The starting design is a 64-residue minibinder that lays two helices, joined by a loop, against a DUF1330 domain-containing protein from Alphaproteobacteria.

Target sequence: MTAFYIARVDITDRETYAEYARIAPGTVIAHGGKYRVRDGRTKTLEGKENNARNVVIEFPSFAQAEAWYNSPEYQAIIPTRQEASESDHFIVEGYW

Starting design: SDMEEEMLIEFIAGLELLLELMKKNGKDSPEEIADGVEMYTDWFIEYAEEQLEEEEEEEEEEEQ

Folding the sequences together gives this model.
């Protein structure tokens, strides 16, 4: 079953975030991830206004999404992302 | 320009890292490599457009 990594990222330091952003996609693609949403147009329908950068990455399986997140290459850049942004991150299993 | 040269250097470095990571993860068939490079290139184009927009905004603020 496919799985999705979903993040809402509020960037607080653009230069530092760019350091993370330069490396992150290579780690994703190398683990079979495919970007399905990358800061696309957002419209808030209910609740708090969502001005965050929305990211949705599809992985072939939940295990591959976990392997990517826990990989040494991705783990190495998490501190940079955390320094430069406030964000929520999670992996959810798809229905198909 | 300095920004364009920096973008080219970043693109090359990003491709080298991608290929290294794909090989490390056993994704080294011609089809997998072609797909990975295409996806990375598409990502980088959008990233580069964002960086250029930020540069234009900063230049406008400095000129005021």
């Amino acid at each position: 079953m496919t799985a999705f990594y979903i993040a809402r990222v509020d960037i607080t330091d653009r230069e530092t975030y760019a350091e993370y952003a330069r490396i992150a996609p290579g780690t994703v693609i190398a683990h079979g991830g495919k970007y399905r949403v990358r800061d696309g147009r957002t419209k808030t329908l209910e609740g708090k206004e969502n001005n965050a950068r929305n990211v949705v990455i599809e992985f072939p399986s939940f295990a591959q999404a976990e392997a990517w997140y826990n990989s040494p290459e991705y783990q190495a850049i998490i501190p940079t992302r955390q320094e430069a942004s406030e964000s929520d991150h999670f992996i959810v299993e798809g229905y198909w | 320009s300095d920004m364009e040269e920096e973008m080219l250097i970043e693109f090359i470095a990003g491709l080298e890292l991608l290929l290294e990571l794909m090989k490390k993860n056993g994704k080294d068939s011609p089809e997998e490599i072609a797909d990975g490079v295409e996806m990375y290139t598409d990502w980088f184009i959008e990233y580069a457009e964002e960086q250029l927009e930020e540069e234009e905004e900063e230049e406008e603020e400095e000129e005021q």

All structures here are predictions, and every judgment of binding is calculated from them, not measured.

The binder's first helix rests Leu17, Leu18, Leu21 and Met22 on the target's helical stretch from Ile23 to Ala30. Its second helix sets Tyr40 and Trp43 against target Pro25, then offers glutamates to target Arg38, Arg53 and Arg14. Each variant is made from the best design so far, called the template.

The first variant has histidine in place of Lys27, isoleucine in place of Met39 and phenylalanine in place of Tyr47. The lysine touches target Ala30 and His31, the methionine Ile29, and the tyrosine Arg22. Computed binding goes down. The binder sits differently, with His27 on target Pro72 and Ala76, Ile39 on target Ala30 and Glu73, and Phe47 without a stable partner.

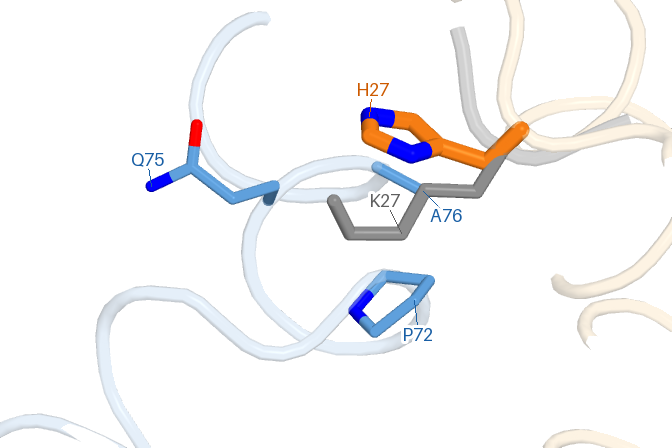
Histidine (orange) in place of Lys27 (gray) near target Pro72, Gln75 and Ala76 (blue), with the old binder overlaid on the new pose. Each close-up shows one of several predicted models, with close polar atoms joined by dashes; some don't hold up in repeat predictions, and the text doesn't count them.

Next come lysine in place of Glu4, which has no lasting target contact, arginine in place of Lys27, and leucine in place of Glu54, which pairs with target Arg14. The set lowers computed binding. Arg27 lies on target His31 and Gly32, while Leu54 only grazes Arg14, so an uncompensated salt bridge may be the cost.

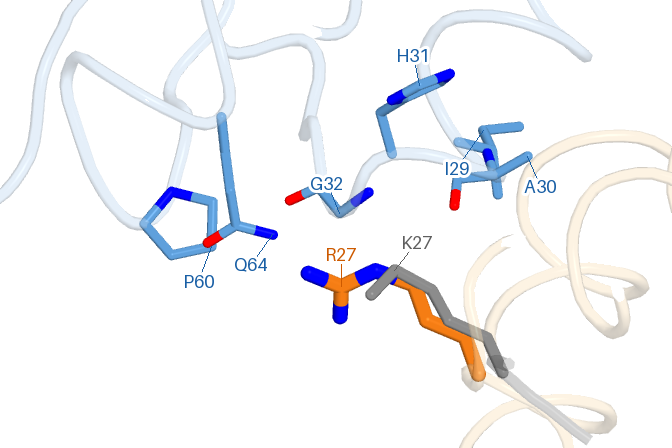
Arginine in place of Lys27, near target Ala30, His31 and Gly32.

Glutamine in place of Glu10, the salt-bridge partner of target Arg22, is combined with arginine in place of Leu21, which lies against target Thr27 and Glu73. Computed binding drops sharply, and the binder cannot be placed reliably. Removing a charge pair and crowding a charge into a packed site could both contribute.

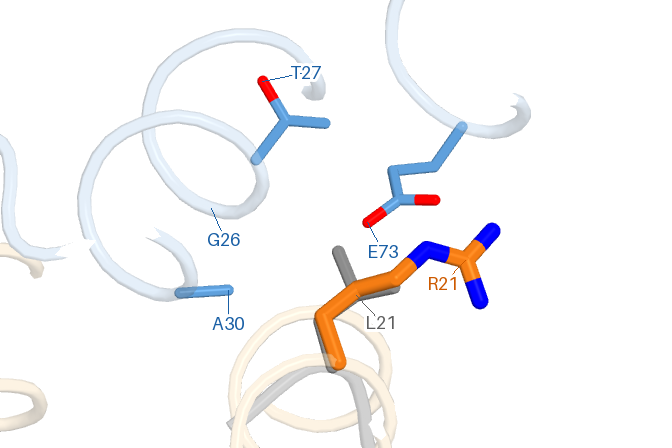
Arginine in place of Leu21, near target Gly26, Thr27, Ala30 and Glu73.

Another variant carries isoleucine in place of Leu18, lysine in place of Gly36 and phenylalanine in place of Tyr47. Leu18 covers target Gly26 and Ile29, and Gly36 just brushes that isoleucine. There is a large fall in computed binding, with no dependable arrangement to inspect. Possibly the space around target Ile29 cannot take a long lysine or a differently branched side chain.

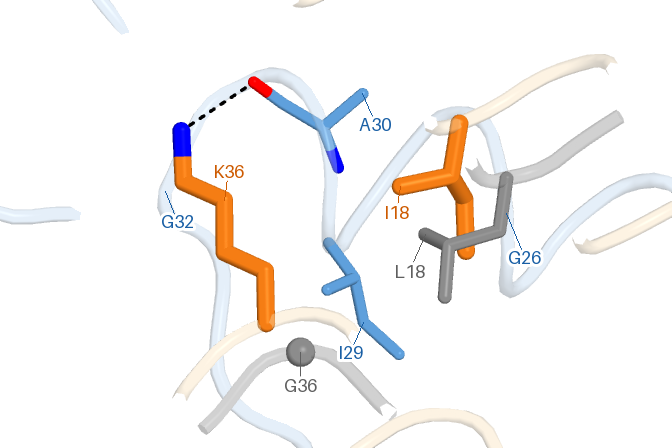
Isoleucine in place of Leu18 and lysine in place of Gly36, near target Gly26, Ile29 and Ala30.

Glutamine in place of Met39 alters a second-helix residue resting on target Ile29. Computed binding goes up, and this becomes the template. Gln39 keeps that contact, reaches target Lys34 and hydrogen-bonds to the backbone of target Tyr35. Similar in length to methionine, it probably suits this spot by bringing a polar tip to accessible backbone.

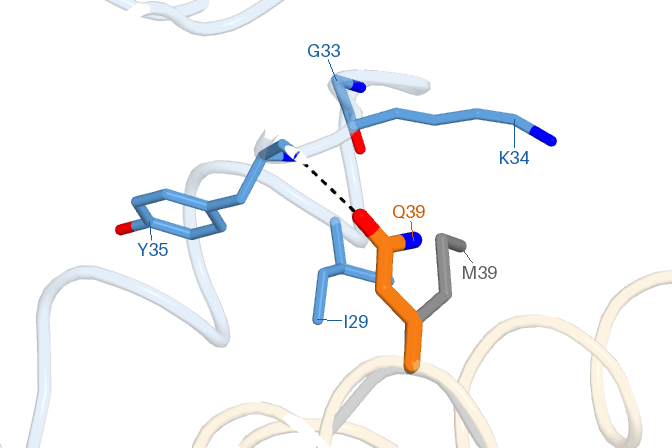
Glutamine in place of Met39, near target Ile29, Gly33, Lys34 and Tyr35.

Isoleucine in place of Glu16 changes a first-helix position with no regular target partner. Computed binding stays about level, and the mutation is not kept. Although binder Gln39 gains a hydrogen bond to the backbone of target Gly33, Ile16 itself remains unengaged, which likely explains the indifference.

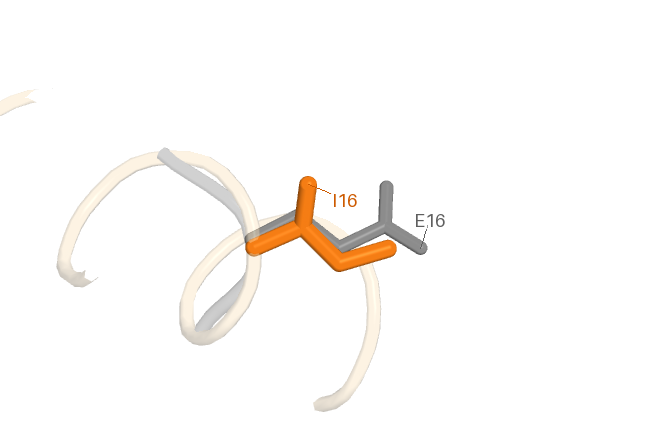
Isoleucine in place of Glu16, with no target residue near enough to show.

Aspartate in place of Glu46, which in the template only skims target Arg38, comes with tryptophan in place of Glu54, which leans on and pairs with target Arg14. Computed binding rises steeply, and both mutations enter the template. Asp46 forms a salt bridge with target Arg38, and Trp54 covers target Ile11 and Arg14. Binder Glu57 takes over the pairing with Arg14, and Tyr47 meets target Ala21. The design seems to gain nonpolar packing without sacrificing a charge pair, though the two mutations' shares cannot be separated.

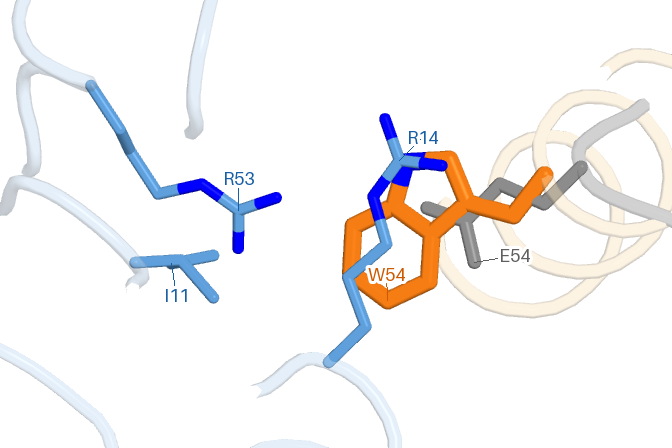
Tryptophan in place of Glu54, near target Ile11, Arg14 and Arg53.

The next variant puts arginine in place of Lys27, beside target Ala30 and His31, and alanine in place of Gly36, at the fringe of target Ile29. Computed binding hardly moves, so the template stands. Arg27 hydrogen-bonds to the backbone of target Ala30, and Ala36 remains marginal, suggesting that both conservative changes are tolerated.

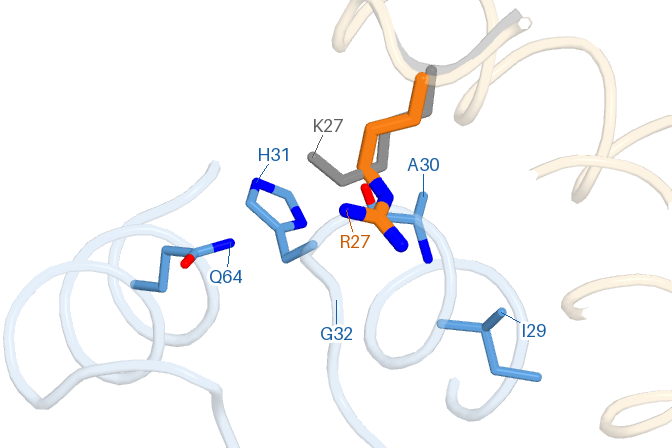
Arginine in place of Lys27, near target Ala30, His31, Gly32 and Gln64.

Methionine in place of Leu21, which now contacts target Gly26, Thr27 and Glu73, is paired with arginine in place of Lys27. Here computed binding declines. Met21 keeps the same partners and Arg27 adds target Gly32, so the contacts offer no clear explanation. Flexible methionine may simply fit less snugly than leucine.

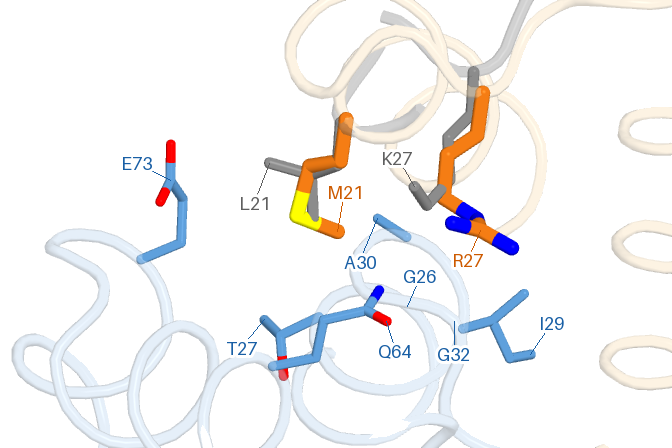
Arginine in place of Lys27 and methionine in place of Leu21, near target Gly26, Thr27, Ala30 and Glu73.

Leucine in place of Asn25 replaces a side chain that touches and hydrogen-bonds to target His31. Computed binding is essentially unchanged, and the template stays. Leu25 lies against target Ala30 and His31, binder Leu18 also reaches Ala30, and binder Lys27 trades its packing for a hydrogen bond to that alanine's backbone. The gains and losses appear to cancel.

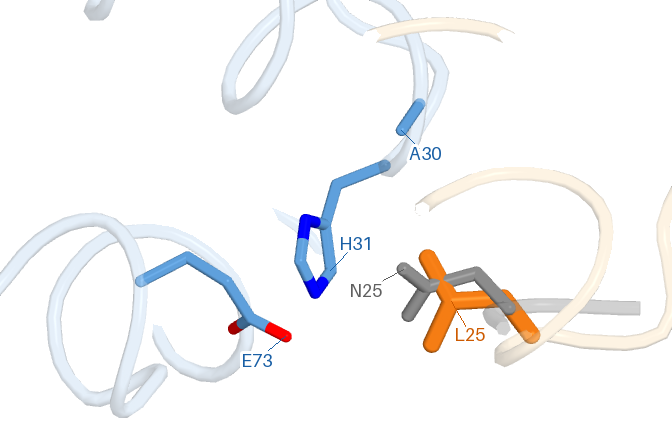
Leucine in place of Asn25, near target Ala30, His31 and Glu73.

Asparagine in place of Leu21 arrives with glutamate in place of Gln39, which rests on target Ile29 and Lys34, and phenylalanine in place of Glu57, the partner of target Arg14. Computed binding goes down. Glu39 behaves much like glutamine, but Asn21 retains only target Gly26, and Phe57 finds no lasting contact. Thinner packing and the missing salt bridge are plausible causes.

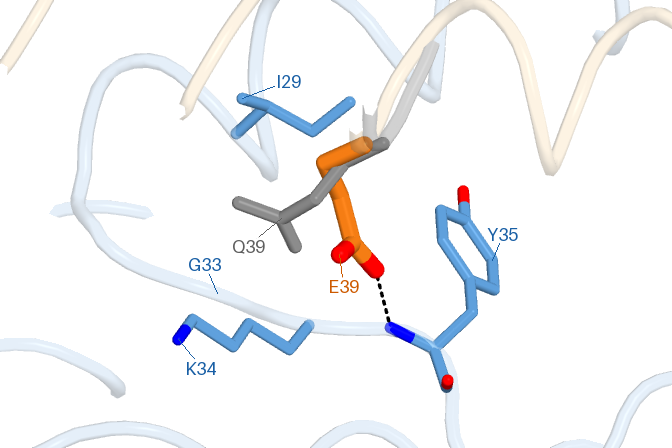
Glutamate in place of Gln39, near target Ile29, Lys34 and Tyr35.

A further variant has asparagine in place of Lys27, phenylalanine in place of Tyr47, now on target Ala21, and asparagine in place of Gln51, which grazes target Ala18. Computed binding falls a long way. Asn27 hydrogen-bonds to the backbone of target Ala30, Phe47 touches target Ala18 and Ala21, and Asn51 stays peripheral. Binder Asp46, however, loses its salt bridge to target Arg38, which may outweigh the new contacts.

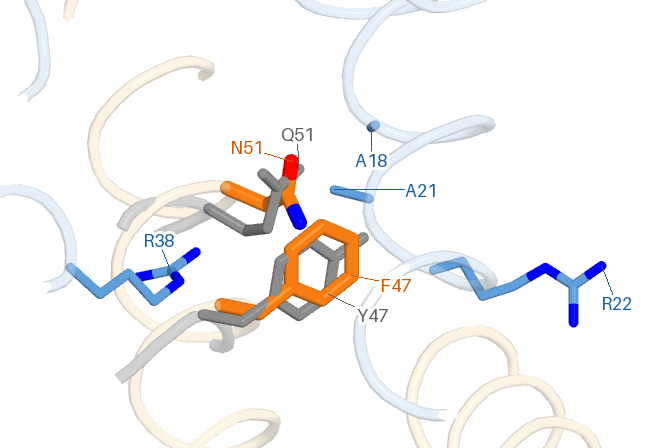
Phenylalanine in place of Tyr47 and asparagine in place of Gln51, near target Ala18, Ala21, Arg22 and Arg38.

Methionine in place of Leu17, tyrosine in place of Asn25 and isoleucine in place of Asp46 change the partners of target Ile23, His31 and Arg38, respectively. The result is much lower computed binding, with no trustworthy placement. Isoleucine cannot pair with arginine, although either of the other mutations might also disturb the fit.

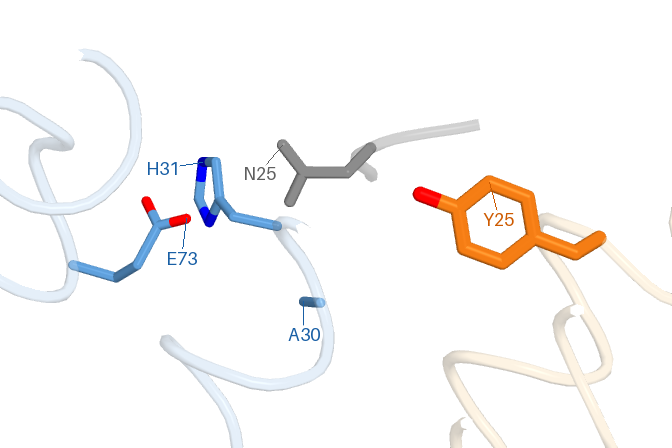
Tyrosine in place of Asn25, overlaid on the earlier design's pose near target Ala30, His31 and Glu73.

Phenylalanine in place of Tyr47 is next combined with leucine in place of Trp54, which spans target Ile11 and Arg14. Computed binding plunges. Phe47 contacts target Ala18, Ala21 and Arg22, but Leu54 misses target Ile11, and the bridge from binder Asp46 to target Arg38 again disappears. Tryptophan's reach and tyrosine's hydroxyl may both help seat this helix.

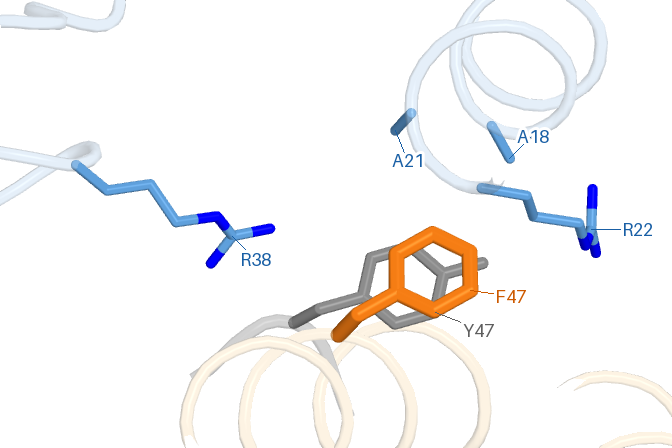
Phenylalanine in place of Tyr47, near target Ala18, Ala21, Arg22 and Arg38.

Phenylalanine in place of Met3 and phenylalanine in place of Leu17 accompany leucine in place of Asn25. Met3 has no settled partner, Leu17 touches target Ile23, and Asn25 bonds to target His31. Computed binding climbs, and all three join the template. Phe17 extends across target Ile23, Gly26, Thr27 and Glu73, Phe3 stays unengaged, and Leu25 repeats the contacts that were neutral alone. The ring lying over the target's small glycine is the likeliest source of the gain, though no variant isolates it.

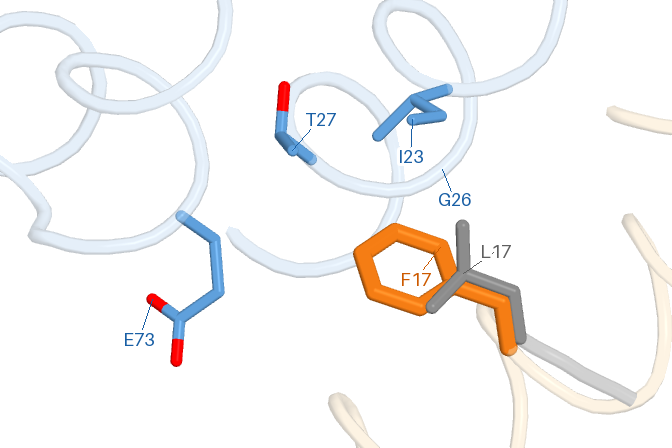
Phenylalanine in place of Leu17, near target Ile23, Gly26, Thr27 and Glu73.

Arginine in place of Leu18 changes the residue covering target Gly26, Ile29 and Ala30. This mutation alone sends computed binding far down, leaving the binder's position uncertain. The nonpolar patch probably offers neither room nor a counter-charge for arginine.

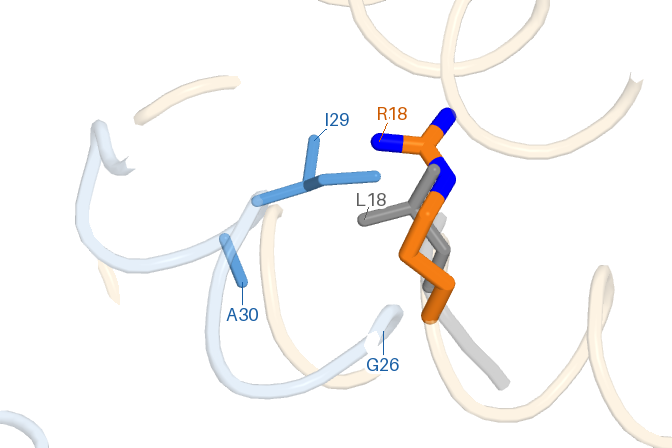
Arginine in place of Leu18, near target Gly26, Ile29 and Ala30.

Lysine in place of Glu10, which pairs with target Arg22, comes with leucine in place of Phe17 and valine in place of Leu18, both packed around target Gly26. Computed binding decreases. Lys10 touches target Arg22 without a salt bridge, Leu17 keeps only target Ile23, and Val18 loses target Ala30. Binder Asp46 also parts from target Arg38. Smaller side chains and poorer charge matching may share the responsibility.

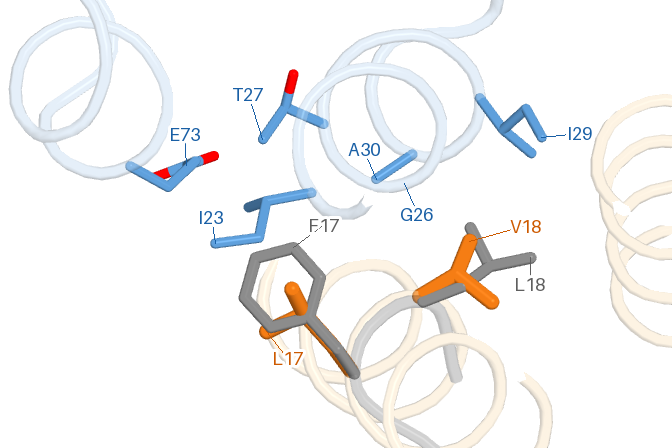
Valine in place of Leu18 and leucine in place of Phe17, near target Ile23, Gly26, Ile29 and Ala30.

The best design overall carries Phe3, Phe17, Leu25, Gln39, Asp46 and Trp54. Its computed binding is far above that of the start, and its interface is predicted with confidence.

Final design: SDFEEEMLIEFIAGLEFLLELMKKLGKDSPEEIADGVEQYTDWFIDYAEEQLEWEEEEEEEEEQ

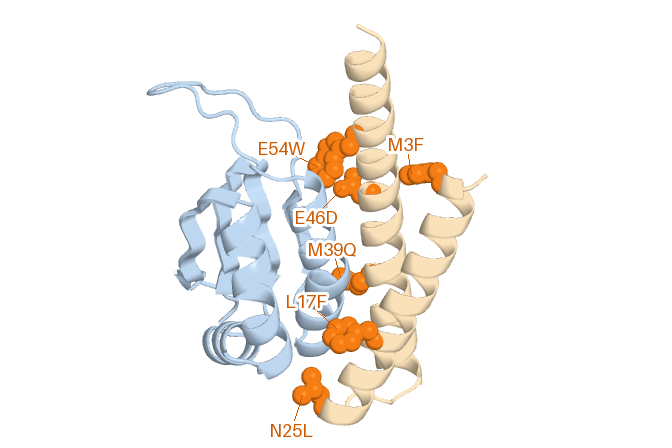
The final complex, with the target pale blue, the binder pale orange and the side chains that differ from the start as orange spheres.

The predictions favor a nonpolar face against the target helix around Gly26 and Ala30, with an aromatic ring at binder position 17 and leucines at 18 and 21. Binder position 25 accepts asparagine or leucine, while glutamine suits position 39, near the target's backbone. Binder Tyr40 and Trp43 cover target Pro25 in both the starting and final designs, but are never varied.

Toward the target's arginines, the predictions favor acidic partners: binder Glu10 for Arg22, Asp46 for Arg38, Glu50 for Arg38 and Arg53, and Glu57 for Arg14, alongside a tryptophan at 54 that reaches target Ile11. They argue against arginine at binder position 18 and, on the evidence of combined mutations, against polar residues at 21, leucine at 54 and breaking those charge pairs. Tyr47 is safer retained, since every variant with phenylalanine there has lower computed binding, although that mutation is never tested alone.